# Fitting a helical minibinder to a winged helix-turn-helix regulator

The site on this winged helix-turn-helix transcriptional regulator from Streptomyces posed a problem of mixed chemistry. Acidic side chains and exposed loop backbone lay beside a tryptophan and other nonpolar groups, so a binder had to cover the greasy surface without leaving the polar groups unpartnered. All structures and outcomes described here were computed, and none rests on a binding measurement.

Target sequence: MQRIHDFLRLLNGEWYWDVFVALNDGPLQYTDLLNTMRAQTPTNNWPGRAHRYLQEGMLCRTLQRLTQAELVERERATHFPFTTTYWLSPPARELLTIMAPAAEWTETHSALLVQAQRQSKTPRQ

Starting binder, 75 residues: DRYIRELERAIRRMEGLDPRDIRARAYIRVLRSLAERLRRARSPRERRRIARKIRTMFEAAREYLARREAERQQQ

Predicted complex (target, then binder):
Amino acid sequence: MQRIHDFLRLLNGEWYWDVFVALNDGPLQYTDLLNTMRAQTPTNNWPGRAHRYLQEGMLCRTLQRLTQAELVERERATHFPFTTTYWLSPPARELLTIMAPAAEWTETHSALLVQAQRQSKTPRQ
Amino acid sequence: DRYIRELERAIRRMEGLDPRDIRARAYIRVLRSLAERLRRARSPRERRRIARKIRTMFEAAREYLARREAERQQQ
């Protein structure tokens, strides 16, 4: 694929990576997904950026986008309480595998990431 | 029908785990829903789509069961 910029924009979606991490261990129904994501360590720690509390509206929109992109699949129960269960599609599982070296790189070079975050807050004139 | 028997076996194994296990509950719900949809599916295309989901979910469920059974034996 020669569309690396489209790929990076996909991964930069708010809450996308948090959803992938939460579903990496298997499917979750909506409420459990929400609570799991709220209990996870925030993945965005930019200096001076507040970590946003995950609101249900944010998760609903994120899941709609991920489902439309075929990165998350869902199944609505056929009986009361009619909950929806979500899980990672095969392409999303492959994505997590491909990104494992990048995750290791970010841990190894965390100082570079901190410095880059600080520079992005003070644009040059 | 083979998928239905495999699904029922997987569900019984999931029910043998801690009933408060949120992953096990999610697997049970998905597998039951997929089994119901497969029984009602009318077209070959719909059946193939459902069967693909079942195969993916069943593989994940087997791996999850193996991991949880290993954890229980270490306790």

The binder's second helix supplied most of the starting interface. Its early turns lay against the target loop from Asp25 to Gln29, and its later turns crossed the strands carrying target Glu75, Thr85 and Trp87. From the third helix, Thr56 and Met57 reached target Pro90 and Trp87, respectively. In each round, a script made substitutions in the reference, meaning the best design up to that point.

## Round 1: Arg23His, Ser33Asn and Arg37Asn

Arg23His, Ser33Asn and Arg37Asn left predicted binding about the same, and the starting design remained the reference. Histidine stayed against the target loop, hydrogen bonding to the backbone of Gly26 and Pro27 where arginine had used Ala22 and Gly26. Position 33 moved from target Glu75 to Ala77, while position 37 traded its salt bridge to Glu75 for a hydrogen bond.

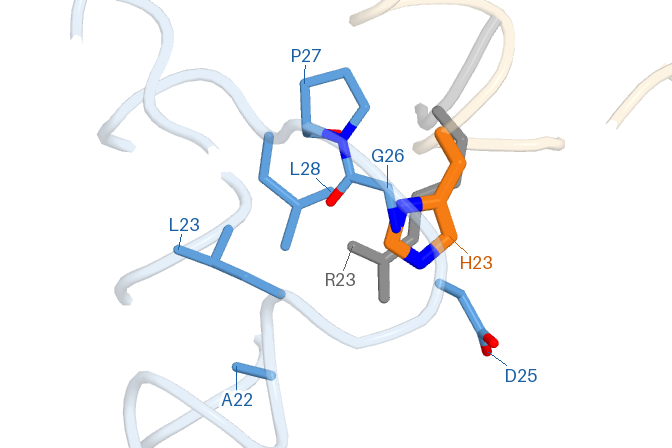
Arg23His, with the old side chain gray, the new one orange, and target residues including Ala22, Gly26 and Pro27 blue. The close-ups each come from a single predicted structure, whose polar contacts are dashed; some don't hold up in repeat predictions, and the text doesn't count them.

## Round 2: Ala26Tyr and Leu34Ile

With Ala26Tyr and Leu34Ile, predicted binding was far weaker. Ala26 had rested against target Pro27 and Leu28, and Leu34 against target Glu75, but the variant could not be placed reliably. Tyrosine may have been too large for the alanine's space, although its effect was not isolated.

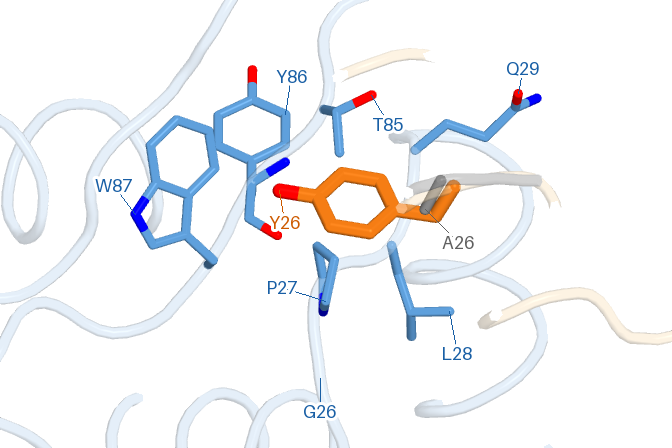
Ala26Tyr overlaid on the reference pose, near target Pro27, Leu28 and Thr85.

## Round 3: Arg23Leu and Val30Gln

Arg23Leu with Val30Gln was computed to be strongly unfavorable, and no dependable complex emerged. A leucine side chain cannot replace arginine's hydrogen bonds to the target backbone, and glutamine put an amide where valine had covered target Thr85 and Trp87. Either mismatch could have been responsible.

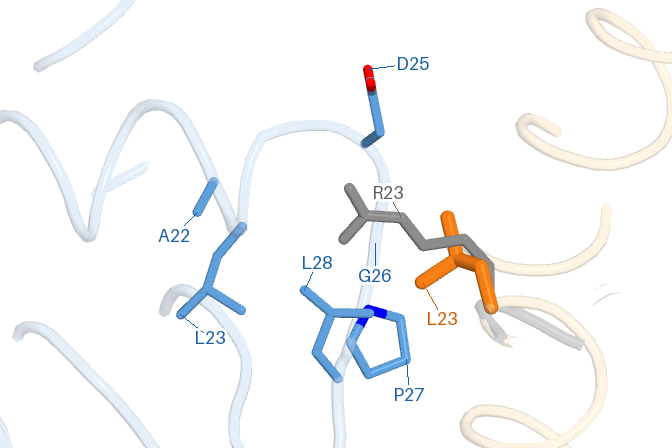
Arg23Leu overlaid on the reference pose, beside target Ala22 and Gly26.

## Round 4: Arg23Leu and Ser33Trp

Pairing Arg23Leu with Ser33Trp made predicted affinity much lower and left the binding mode uncertain. Besides removing the hydrogen bond donor at position 23, it put a bulky ring in place of the serine that had bonded to target Glu75, plausibly disturbing both ends of the interface.

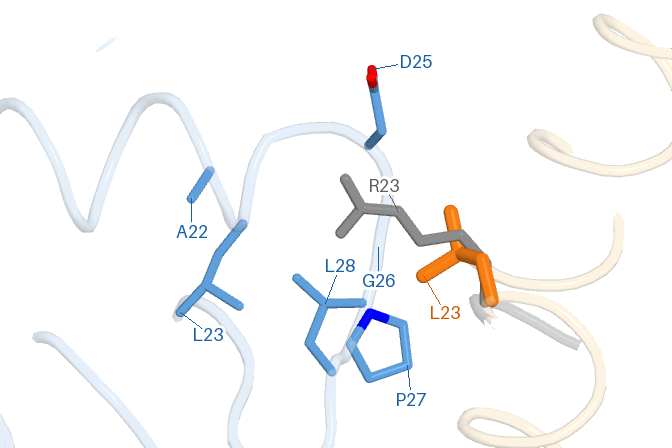
Arg23Leu in the reference pose, with target Asp25, Gly26 and Leu28.

## Round 5: Arg23Ser and Ala26Tyr

Predicted affinity was essentially unchanged by Arg23Ser and Ala26Tyr, which were not kept. The binder did, however, sit differently. Ser23 hydrogen bonded to target Arg93, while Tyr26 lay against target Asn24, Gly26 and Arg93 and bonded to the Leu88 backbone. Tyrosine could apparently be accommodated in another arrangement, so this result did not show that it fitted the original one.

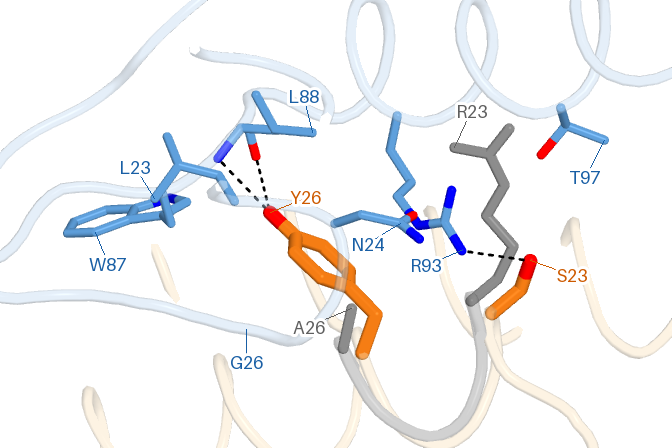
Ala26Tyr and Arg23Ser near target Asn24, Leu88 and Arg93, with the old binder overlaid on the new pose.

## Round 6: Ala26Val, Tyr27Phe and Met57Gln

Ala26Val, Tyr27Phe and Met57Gln were predicted to impair binding. Each position kept its target partners, but binder Ile22 lost contact with target Leu28. The branched valine may have nudged the helix off the loop, or glutamine may have suited the target's Trp87 ring less well than methionine.

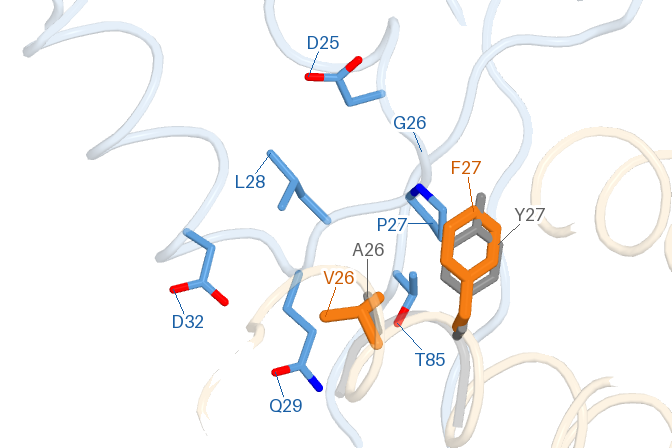
Ala26Val and Tyr27Phe beside target Gly26, Pro27 and Leu28.

## Round 7: Arg25Lys, Lys53Asp and Met57Tyr

The predicted effect of Arg25Lys, Lys53Asp and Met57Tyr was strongly negative, with no trustworthy placement of the binder. Lys25 preserved the charge that had paired with target Asp32. Likelier causes were Asp53, which would bring negative charge near target Glu73 and Glu75, and Tyr57, which might crowd target Trp87.

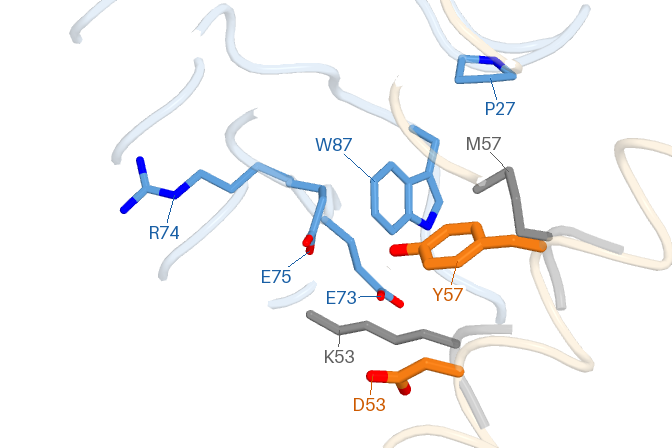
Met57Tyr and Lys53Asp overlaid on the reference pose, near target Glu73, Glu75 and Trp87.

## Round 8: Arg23Ile and Leu34Phe

Arg23Ile and Leu34Phe gave far weaker predicted binding and an unresolved pose. Like leucine, isoleucine had no side-chain donor to offer the target loop. Phenylalanine's extra bulk beside target Glu75 may also have contributed.

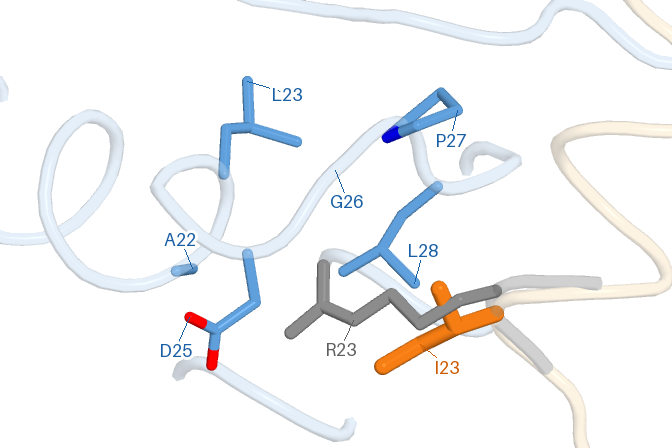
Arg23Ile superimposed on the reference pose, near target Ala22, Gly26 and Leu28.

## Round 9: Arg23Glu and Met57Gln

Predicted affinity was much lower with Arg23Glu and Met57Gln. The new contacts could not be assigned with confidence, but reversing the charge beside target Asp25 probably introduced repulsion while removing the bonds to the loop backbone. Gln57 also offered target Trp87 a more polar neighbor.

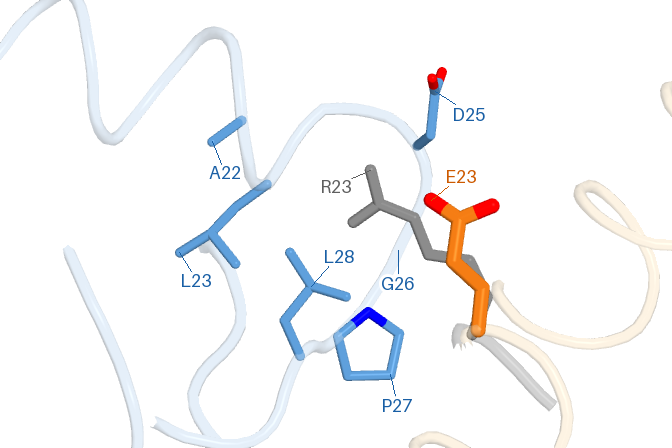
Arg23Glu overlaid on the reference pose, beside target Asp25 and Gly26.

## Round 10: Ala26Gln, Val30Leu and Ser33Pro

Together, Ala26Gln, Val30Leu and Ser33Pro were computed to be unfavorable. Gln26 met target Pro27 and Gln29, and Leu30 still covered target Trp87, but Pro33 gave up serine's bond to target Glu75 and may have distorted the helix. Binder Ile22 and Arg37 lost their packing against target Leu28 and Glu75, respectively, although binder Tyr64 gained contact with target Asp25.

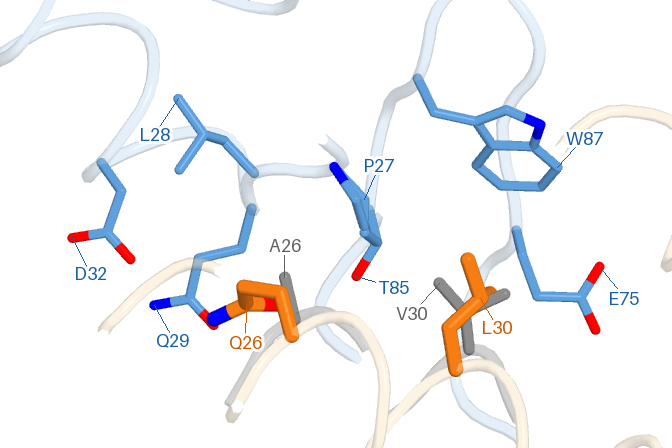
Ala26Gln and Val30Leu with target Pro27, Gln29, Glu75 and Trp87.

## Round 11: Ile22Pro and Ala26Gly

Ile22Pro and Ala26Gly had a roughly neutral predicted effect and were not carried forward. Pro22 kept contact with target Asp32 but not Leu28, and Gly26 only grazed the surface. Binder Val30 gained contact with target Pro27 while binder Arg37 fitted less closely against Glu75, so gains and losses may have balanced.

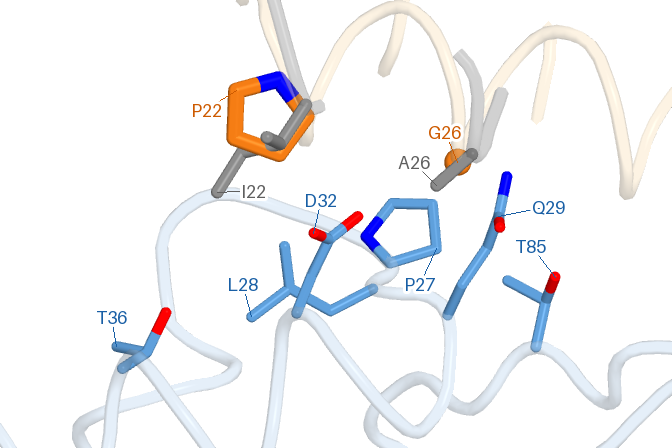
Ile22Pro and Ala26Gly near target Pro27, Leu28 and Asp32.

## Round 12: Leu34Phe and Arg37Leu

Predicted binding was weaker after Leu34Phe and Arg37Leu. Position 34 switched from target Glu75 to Trp87, and Leu37 scarcely reached Glu75, with which arginine had formed a salt bridge. The new aromatic contact apparently did not repay the loss of partners for that carboxylate.

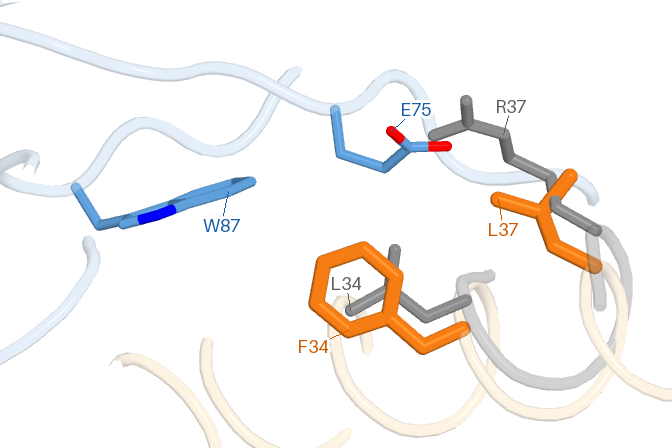
Arg37Leu and Leu34Phe with target Glu75 and Trp87.

## Round 13: Arg23Leu and Arg67Leu

Arg23Leu and Arg67Leu were predicted to impair binding severely, and no reliable pose was found. Both removed positive charge near target Asp25. Because Arg67 had only brushed that residue, suspicion fell mainly on the loss of Arg23's hydrogen bonds to the loop.

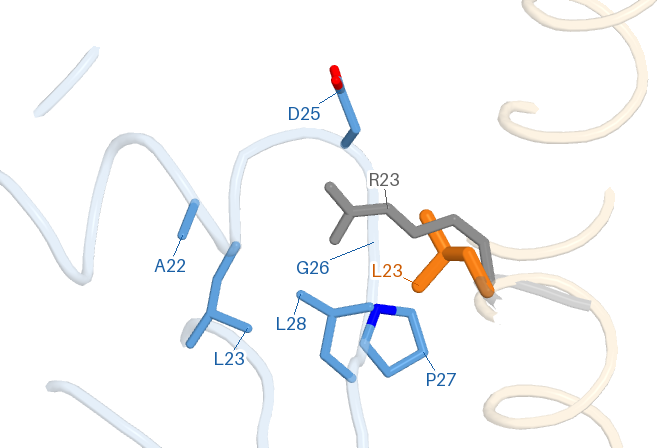
Arg23Leu placed in the reference pose, near target Ala22, Asp25 and Gly26.

## Round 14: Arg23Glu and Arg29Lys

For Arg23Glu with Arg29Lys, the predicted effect was strongly negative and the docking uncertain. Arg29 had hydrogen bonded to target Gln29, and lysine at least preserved its charge. An acid facing target Asp25 and the loop's carbonyls seemed the likelier cause, as in round 9.

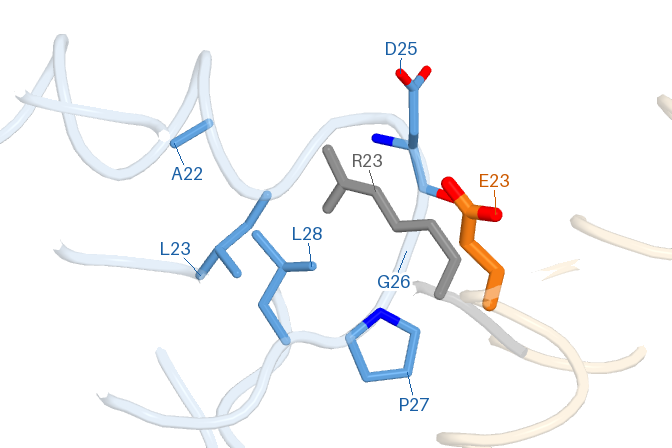
Arg23Glu with target Ala22, Asp25, Gly26 and Leu28.

## Round 15: Arg29Lys and Glu36Asp

Arg29Lys with Glu36Asp gave stronger predicted binding and became the reference. Lys29 lost the hydrogen bond to target Gln29 and made only glancing contacts. Asp36, however, settled against target Thr78 and hydrogen bonded to it, whereas glutamate had hardly engaged it. The shorter, less flexible side chain probably positioned its carboxylate better, though it was not tested alone.

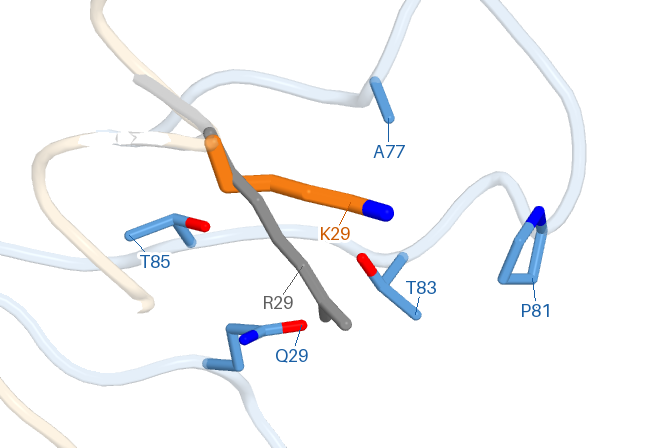
Arg29Lys among target Gln29, Ala77, Pro81, Thr83 and Thr85.

## Round 16: Arg25Lys and Lys53Arg

Arg25Lys and Lys53Arg made little difference to predicted affinity, so the reference stood. Lys25 kept the salt bridge to target Asp32 and also touched Gln29. In this reference, Lys53 already engaged target Glu75 and the Arg74 backbone, and arginine added a salt bridge to Glu73 and contact with Trp87. Binder Val30 and Leu34 lost contact with Glu75, perhaps cancelling those gains.

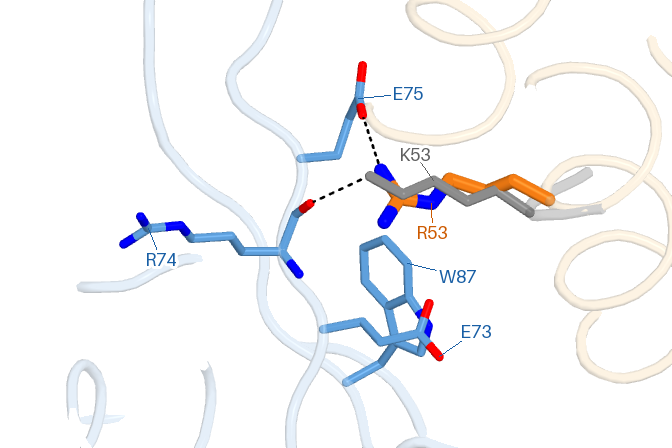
Lys53Arg with target Glu73, Arg74, Glu75 and Trp87.

## Round 17: Arg23His and Lys29Ala

Arg23His and Lys29Ala were predicted to improve binding, and both entered the reference. His23 kept arginine's contacts with target Asp25, Gly26 and Leu28, but bonded to the backbone of Pro27 instead of Ala22 and Gly26. Binder Arg67 gained a hydrogen bond to the target's Asp25 backbone. Ala29 was as marginal a contact as lysine, so trimming a long, underused side chain may have helped.

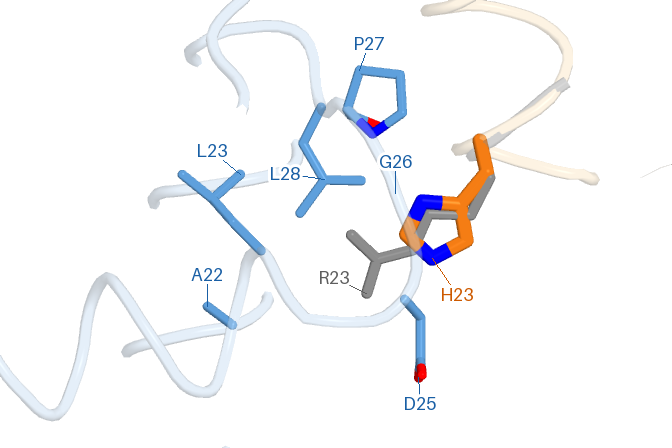
Arg23His beside target Asp25, Gly26, Pro27 and Leu28.

## Round 18: His23Pro, Tyr27His and Arg37Ile

With His23Pro, Tyr27His and Arg37Ile, predicted affinity was far lower. The binder shifted, and positions 23 and 27 left the target loop for Arg93, which Pro23 only skimmed. Ile37 still touched target Glu75 but could form no salt bridge. Proline's inability to donate a hydrogen bond may have helped release the loop.

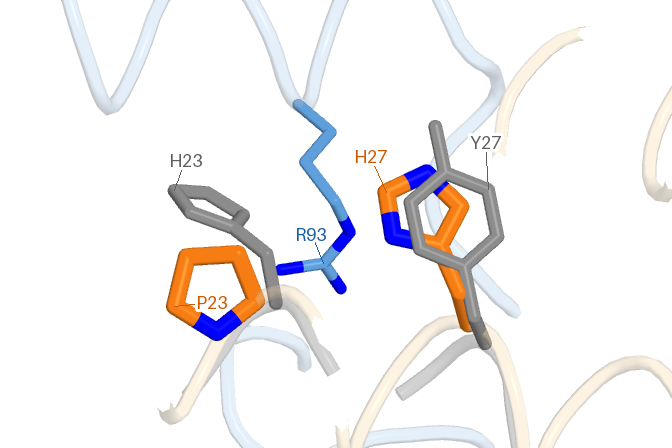
His23Pro and Tyr27His near target Arg93, with the old binder overlaid on the new pose.

## Round 19: Ala26Gly, Ala60Met and Gln73Ala

The combination of Ala26Gly, Ala60Met and Gln73Ala was computed to be favorable and was kept. Met60 reached target Gly26, Trp87 and Arg93, where alanine had made no lasting contact. Binder Gly26 touched the target only lightly, but its neighbors Tyr27 and Ala29 gained contact with target Gly26 and Gln29, respectively. His23 moved its hydrogen bond to the target's Gly26 backbone, and Arg67 lost its bond to the Asp25 backbone. Binder position 73 had no stable contact before or after. Methionine's added coverage was a plausible source of the gain, though the substitutions were not separated.

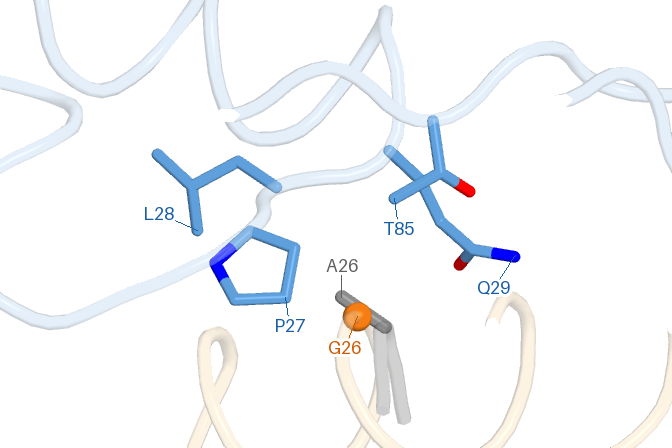
Ala26Gly near target Pro27, Leu28, Gln29 and Thr85.

## The final design

The best design came from round 19, and its predicted binding was far stronger than that of the start. Its net substitutions were Arg23His, Ala26Gly, Arg29Ala, Glu36Asp, Ala60Met and Gln73Ala, and its interface was modelled with confidence.

Final sequence: DRYIRELERAIRRMEGLDPRDIHARGYIAVLRSLADRLRRARSPRERRRIARKIRTMFEMAREYLARREAERAQQ

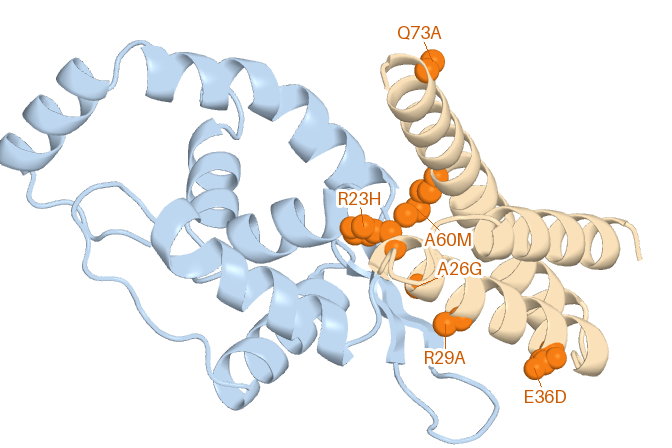
The final complex, with the target pale blue, the binder pale orange and side chains that differ from the start as orange spheres.

## What this target wants from a binder

At the target's Asp25 to Gln29 loop, the predictions favored histidine or arginine at binder position 23, both able to lie along the loop and donate hydrogen bonds to its backbone. Glycine or alanine suited position 26, and alanine sufficed at 29. Binder Ile22 and Tyr27 covered the loop, while Arg25 supplied a positive charge for target Asp32.

On the strands, the favored designs surrounded target Glu75 with a small hydrogen bond donor at position 33, leucine at 34 and positive side chains at 37 and 53. A short acid at 36 paired with target Thr78, and nonpolar Val30, Met57 and Met60 covered target Trp87. In the final model, binder Arg52, Glu59 and Arg67 also formed salt bridges with target Glu73, Arg93 and Asp25, respectively.

The predictions argued against leucine, isoleucine, glutamate or proline at 23, and against larger residues at 26 if the pose is to be preserved. Variants with proline or tryptophan at 33, isoleucine or phenylalanine at 34, an aliphatic residue at 37, an acid at 53, or glutamine or tyrosine at 57 also had weaker predicted binding. Because every round combined substitutions, each of these preferences remains an inference.